Engineer: How does a binder grip a surface where two phenylalanines sit among lysines, aspartates and an arginine? It has to cover the greasy rings while leaving the charges a partner or access to water. The target is ribosome hibernation promoting factor from Klebsiella oxytoca, and the design is an 82-residue minibinder.

Target sequence: MQLNITGHNVEITPAMRDFVTAKFSKLEQFFDRINQVYIVLKVEKVTQIADANLHVNGGEIHASAEGQDMYAAIDGLIDKLARQLTKHKDKLKQH

Starting binder: SPEEEEAELEAALMEAYEEIVERLEGEEAEELASRTLSIYLNSPDDIEALREVLAEARRAEGPAVRLLIRVVERMIRFAQNQ

Here is the predicted structure of the unmutated complex.
């Protein structure tokens, strides 16, 4: 898994990078066909947003979440990704 | 050791998760599994959230959901022992 993290109007601190990296490493243990992950952490006006595009076997998964702080936004992103990856894995098994 | 117990718990959760997906037990079972995974990833010590999953899972039917129930019970015990 290749993980790319970009900041837009937000400084990506080492702690934040470690937090994101740890979460996606755990996610890869459950979904072993994640090839590339593109994450954008951004602030638009007053909104904290975590956005991800995942290149997986059989397609691409995109999710976005907002939070009161960036860590909350990342947690919401992980929740949405877990749900979408579950549906993607189920779709592949039906073949 | 706590580290070994966490690894065993993670493996058990992976097994339950894969079984639900492979058996195609339906959207309710998949939602329970994905919510359990999200709790594990984001807030594994949130016993109240785990108990809510447990209550919903006990009302659902299916052999893979019963496996998930056992895993959630283990997650609660692990969180209580931390």
């Amino acid at each position: 898994m290749q993980l790319n993290i970009t900041g837009h109007n937000v400084e990506i601190t080492p702690a934040m990078r470690d937090f994101v990296t740890a979460k996606f490493s755990k996610l890869e243990q459950f979904f072993d066909r994640i090839n590339q992950v593109y994450i954008v952490l951004k602030v638009e006006k007053v909104t904290q947003i975590a956005d991800a595009n995942l290149h997986v076997n059989g397609g691409e998964i995109h999710a976005s979440a907002e939070g009161q702080d960036m860590y909350a936004a990342i947690d919401g992103l992980i929740d949405k990704l877990a749900r979408q990856l579950t549906k993607h894995k189920d779709k592949l098994k039906q073949h | 050791s706590p580290e070994e117990e966490e690894a065993e718990l993670e493996a058990a959760l992976m097994e339950a998760y894969e079984e639900i997906v492979e058996r195609l037990e339906g959207e309710e079972a998949e939602e329970l599994a994905s919510r359990t995974l999200s709790i594990y990833l984001n807030s594994p010590d949130d016993i109240e959230a785990l108990r809510e999953v447990l209550a919903e899972a006990r009302r659902a039917e299916g052999p893979a959901v019963r496996l998930l129930i056992r895993v959630v019970e283990r997650m609660i015990r692990f969180a209580q022992n931390q």

Analyst: Every structure and binding outcome here is computed rather than measured. The binder's first helix runs from target K26 and F30 toward K93, and its second also meets F30 while reaching target D79 and R83.

Engineer: If the binder carries L37I/N42H, does binding get stronger?

Analyst: No, predicted binding stays about the same, so the start remains the working design. In helix 2, I37 keeps leucine's contact with target F30 but loses F31. H42 retains hydrogen bonds to target K23 and D75 and adds one to D79. The pose shifts, and gains may offset losses.

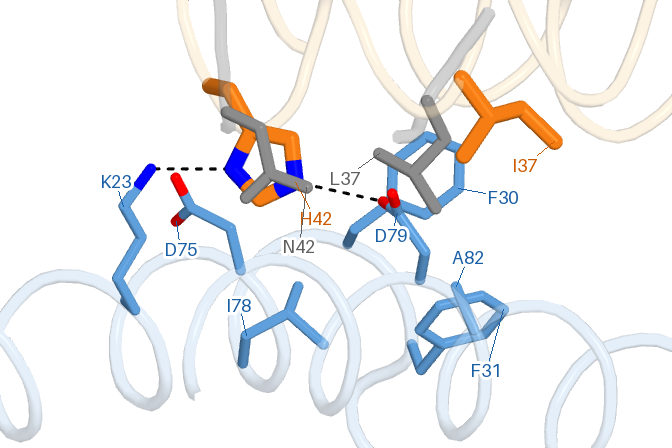
N42H and L37I near target K23, F30, F31 and D79, with old side chains gray, new ones orange and target residues blue. The close-ups each come from a single predicted structure, whose polar contacts are dashed; a bond that most other predictions lack is treated as absent in the text.

Engineer: How does V21N/L37F compare with the working design?

Analyst: Its predicted binding falls far short. V21, in helix 1, originally rests against target K89 and D90, and L37 against both phenylalanines. The variant has no reliable pose, so a crowded ring at 37 or lost nonpolar packing at 21 is only a guess.

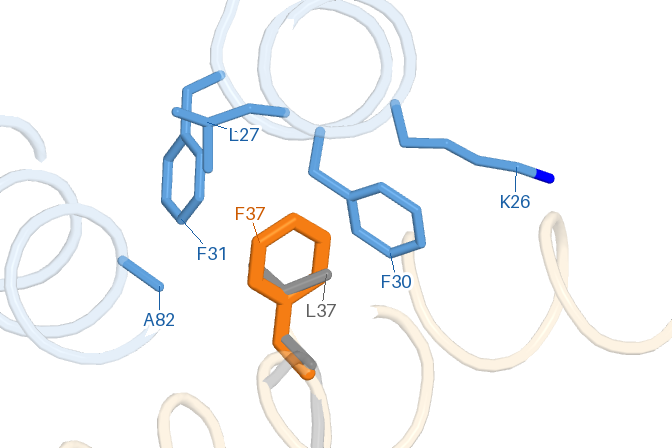
L37F beside target L27, F30, F31 and A82.

Engineer: Is E10D/Y17N/V21W/L41M better, worse or the same?

Analyst: About the same, by prediction. In helix 1, the shorter D10 loses the salt bridge to target K26, and N17 trades target F31 and T86 for F30. Meanwhile W21 adds target K93, and M41, in helix 2, adds packing against target K23 and L27. The longer side chains may compensate for the shortened ones.

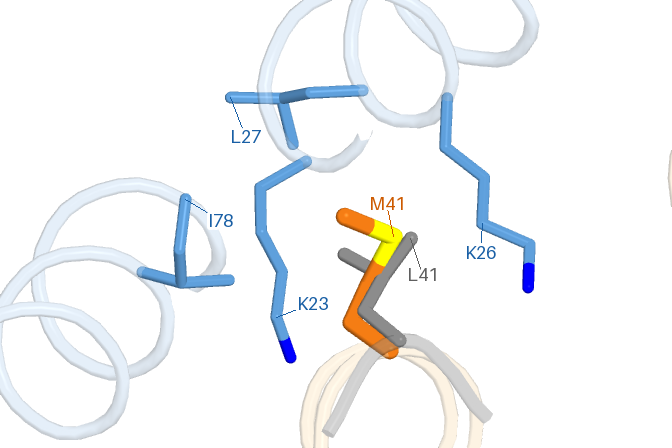
L41M among target K23, K26, L27 and I78.

Engineer: Is E5A/S34A an upgrade or a downgrade?

Analyst: A predicted upgrade, and it becomes the working design. Position 5, in helix 1, has no lasting target contact either way. A34, in helix 2, lies against target R83 just as serine does. The contacts don't explain the gain, though alanine's preference for helices could help at either position.

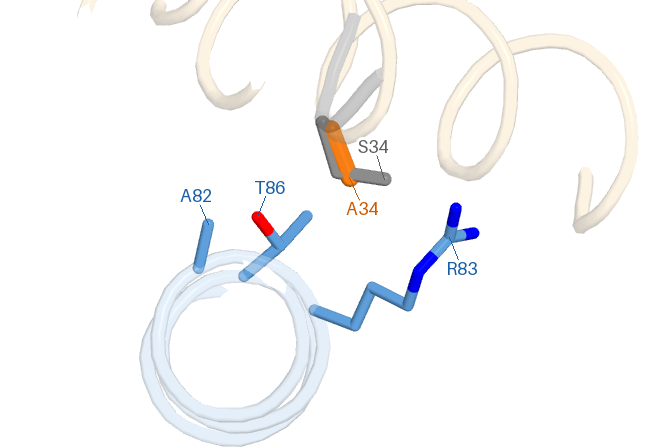
S34A beside target A82, R83 and T86.

Engineer: Would R35E/L37I/S38T/N42K make the binder better?

Analyst: Probably not; it looks far worse in the prediction, with no dependable pose. These helix 2 mutations alter L37's packing surface and the residues that hydrogen-bond to target D79, K23 and D75. K42 might repel target K23, but no single mutation can be blamed.

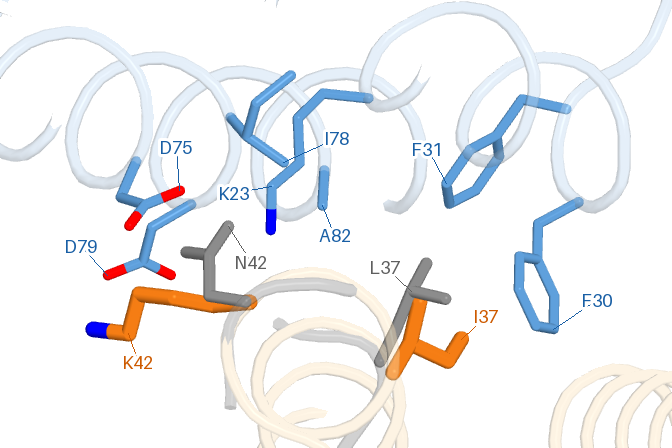
N42K and L37I near target K23, F30, F31 and D75.

Engineer: With S1G/E19R/V21L/S38A, does binding strengthen?

Analyst: No, it is expected to stay about level. Position 1, at the terminus, and 19, in helix 1, make no stable target contact. L21 keeps target K89 and swaps D90 for K93. A38 still touches target D79 but cannot hydrogen-bond through its side chain, so that bond seems dispensable in this combination.

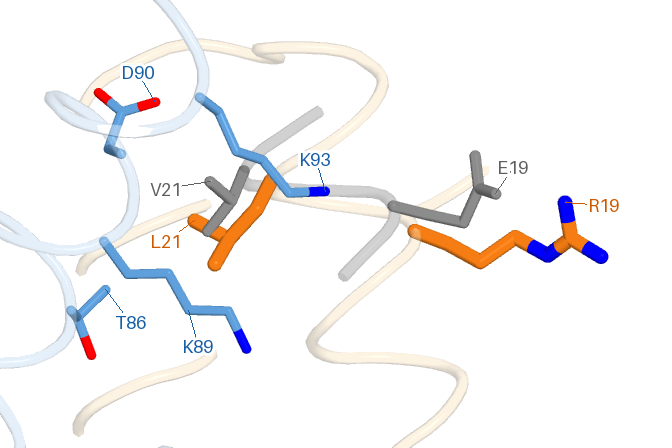
V21L and E19R with target K89, D90 and K93.

Engineer: How does E10M/V21M compare in affinity?

Analyst: It is predicted to fall far below the working design. Methionine cannot replace E10's salt bridge to target K26, and no trustworthy pose shows where either new side chain goes. Earlier rounds lose that bridge or enlarge position 21 with little net effect, so the size of the drop is unexplained.

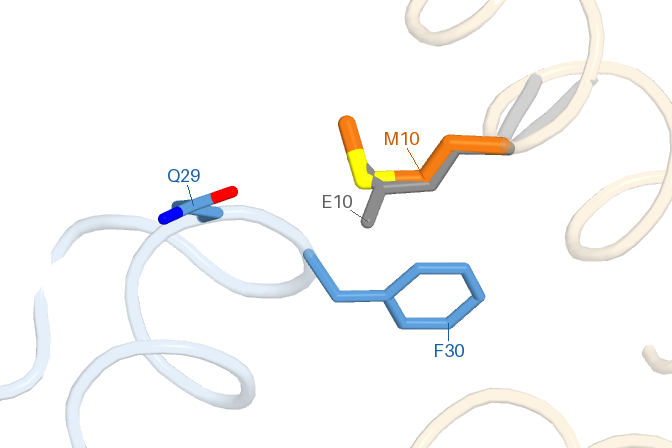
E10M near target Q29 and F30, with the old binder laid onto the new pose.

Engineer: Is L13I/N42R better, worse or the same?

Analyst: Worse, as modelled. I13, in helix 1, still touches target F30. R42 gains a salt bridge to target D79 but gives up asparagine's hydrogen bond to the D75 backbone and its packing against I78. Binder E10 also loses its bridge. A new charge pair may not repay a poorer fit.

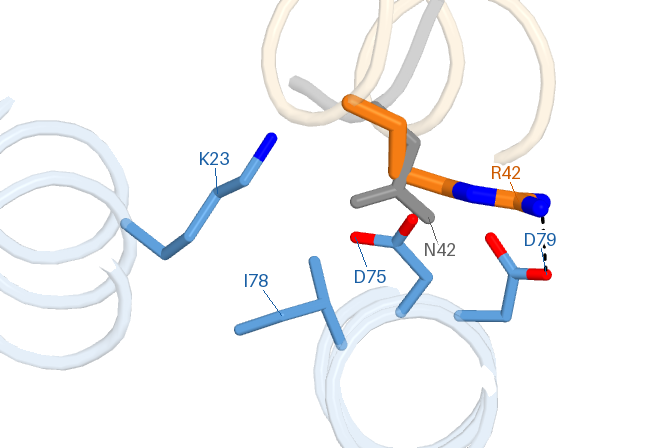
N42R among target K23, D75, I78 and D79.

Engineer: Upgrade or downgrade for Y17F/I20V?

Analyst: A computed upgrade, and both helix 1 mutations carry forward. Without the hydroxyl, F17 loses the hydrogen bond to target T86, but it still packs there and against F31, and adds F30. A plain ring plausibly suits this greasy patch. Position 20 has no persistent target contact, though an indirect contribution is possible.

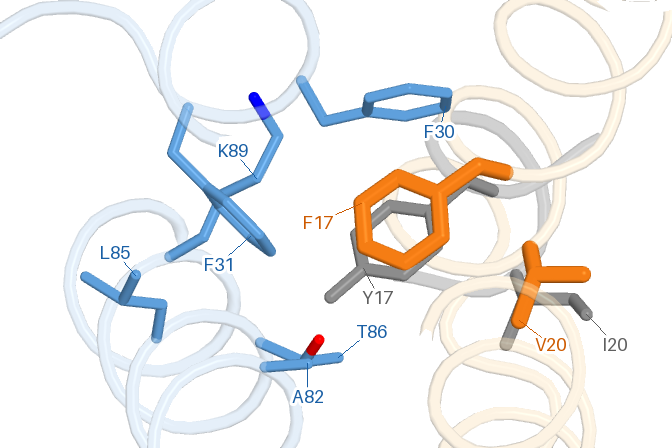
Y17F and I20V with target F30, F31 and T86.

Engineer: Would E8R/M14V/E22D/E31R improve the binder?

Analyst: Probably, yes; predicted binding improves, making this the working design. In helix 1, position 8 stays off the interface, V14 keeps methionine's contacts with target Q29 and F30, and D22 keeps the bridge to target K93. In helix 2, R31 packs against target R83 instead of forming a salt bridge. Binder E30 moves its packing from target D90 to K87, perhaps easing repulsion, but the credit can't be divided.

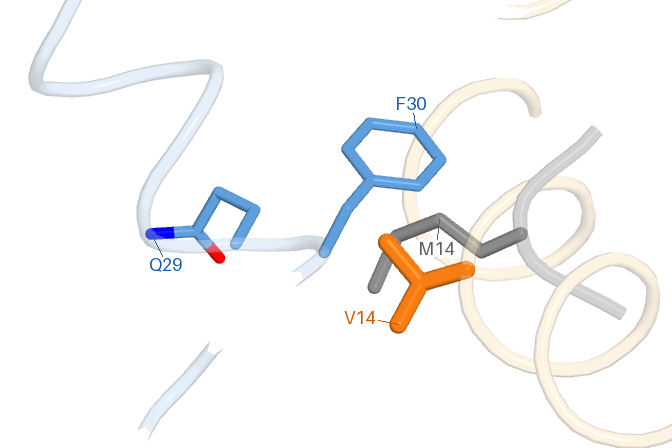
M14V beside target Q29 and F30.

Engineer: If it carries A16G/E19R/D22E/Q80E, does it bind more tightly?

Analyst: No, modelled binding is about unchanged. E22 bridges to target K93 as aspartate does, suggesting either acid length serves. Positions 16 and 19, in helix 1, and 80, in helix 4, have no regular target partner before or after.

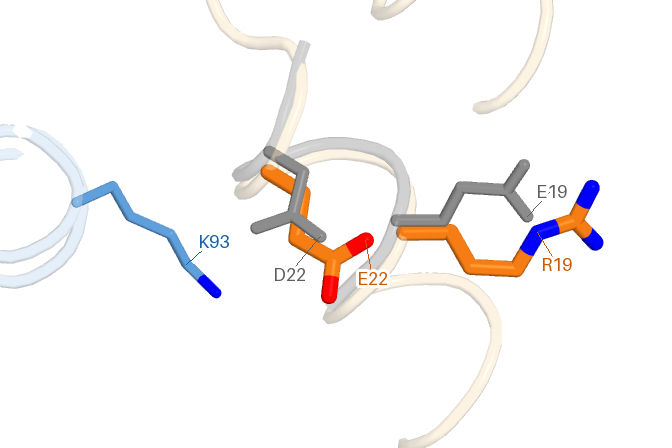
D22E and E19R with target K93.

Engineer: How does F17Y/S38A measure up against the working design?

Analyst: It falls far short in predicted affinity. Y17 keeps the ring contacts and regains its hydrogen bond to target T86, while A38 loses the one to target D79. Binder E10's bridge to target K26 goes too. Y17 and A38 occur together in an earlier round without a net penalty, so their cost apparently depends on the surrounding sequence.

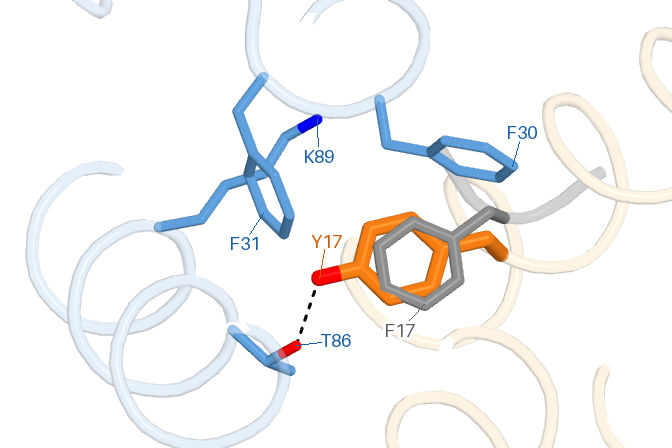
F17Y among target F30, F31, T86 and K89.

Engineer: Is V14S/A34S better, worse or the same?

Analyst: Slightly worse, by prediction. S14 still touches target F30 and hydrogen-bonds to the Q29 backbone, and S34 keeps alanine's contacts with target R83 and T86. However, binder F17 loses target F31 and T86. Small nonpolar residues may support that packing better.

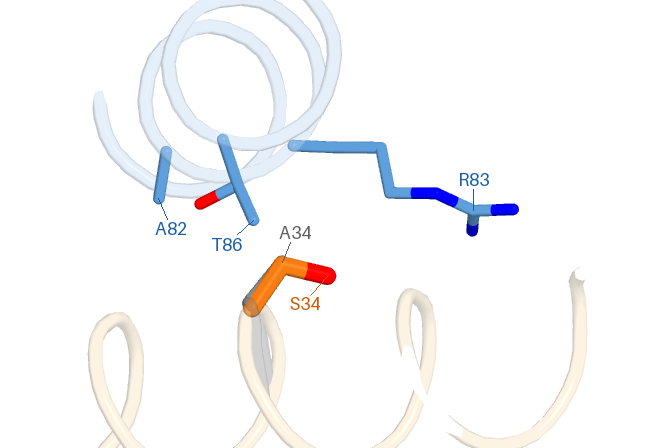
A34S beside target A82, R83 and T86.

Engineer: Is L24H/L37Y a step up or down?

Analyst: A large predicted step down, with no convincing pose. In the working design, loop residue L24 touches target D90, and L37 fits against target F30, F31 and A82. Both variants with a ring at 37 fare badly, which suggests limited room, although each carries another mutation.

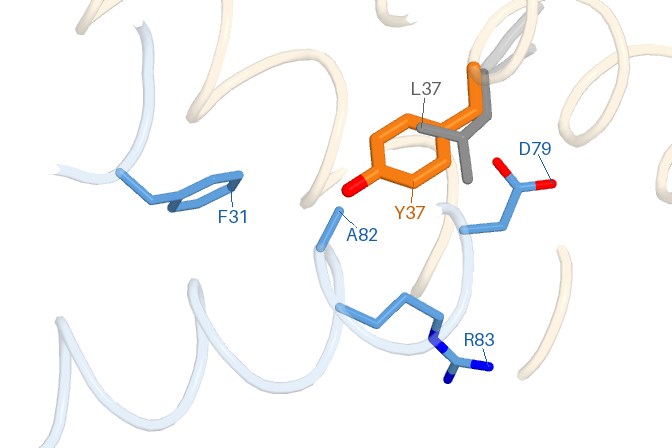
L37Y near target F31, D79, A82 and R83, with the old binder laid onto the new pose.

Engineer: Would S38K/L41D help?

Analyst: Probably not; computed binding is far worse and the pose is uncertain. L41 normally covers target L27, I78 and part of K26, a largely nonpolar spot where burying aspartate would likely be costly. K38 could in principle pair with target D79, but it is much longer than the serine bonded there.

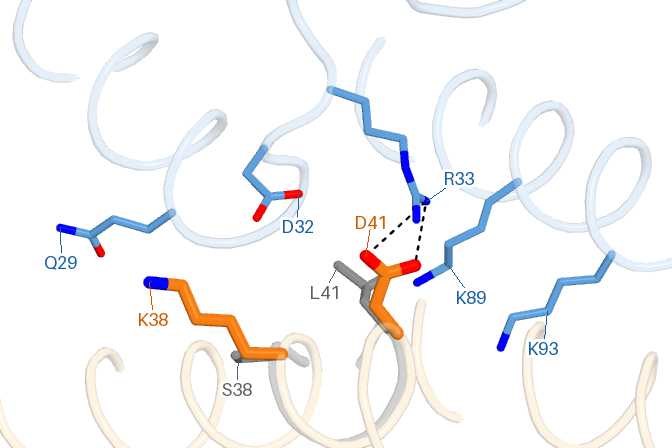
L41D and S38K with target Q29, D32, R33, K89 and K93, with the old binder laid onto the new pose.

Engineer: With E30D/R31Y, does binding get stronger?

Analyst: No, it is predicted to weaken. In helix 2, D30 loses glutamate's salt bridge to target R83 and its contact with K87, touching T86 while staying near the like-charged D90. Y31 only grazes target R83, where arginine packs against it. A looser hold on R83 is a plausible cause.

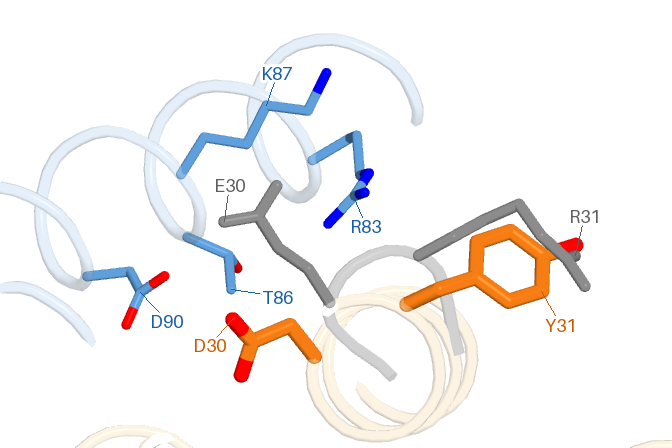
E30D and R31Y near target R83, T86, K87 and D90.

Engineer: Which design comes out best overall?

Analyst: The one carrying E5A/E8R/M14V/Y17F/I20V/E22D/E31R/S34A. It is predicted to bind far better than the start, with a confidently modelled interface.

Final binder: SPEEAEARLEAALVEAFEEVVDRLEGEEAERLAARTLSIYLNSPDDIEALREVLAEARRAEGPAVRLLIRVVERMIRFAQNQ

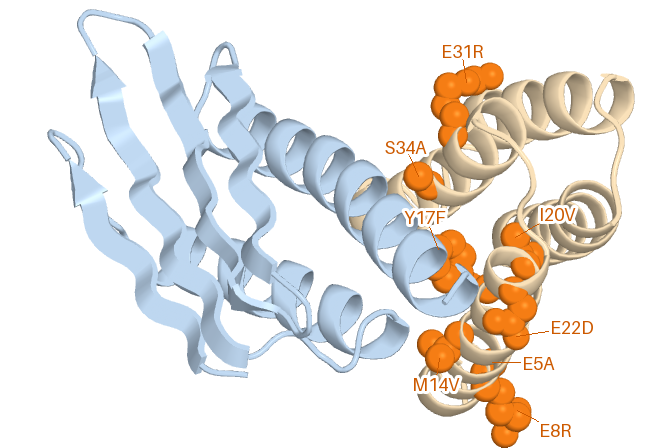
The whole final complex, with the target pale blue, the binder pale orange and side chains that differ from the start as orange spheres.

Engineer: What does this target want from a binder?

Analyst: The predictions favor a nonpolar center. Binder L13, V14, F17 and L37 gather around target F30, with the last two also reaching F31. Binder L41 covers target L27 and I78, and a small A34 sits against target R83 and T86.

Around that center, they favor compact polar residues, S38 and N42, for target D79, K23 and D75. They also favor acids facing the target's bases: binder E10 for K26, E18 for K89 and K93, either acid at 22 for K93, and the reach of E30 for R83.

They argue against rings at binder position 37, a charge at 41, long basic residues at 42 and serines at 14 and 34 together. Because the mutations come in groups, these preferences are inferences, and an extra hydrogen bond or salt bridge is no guarantee of better predicted binding.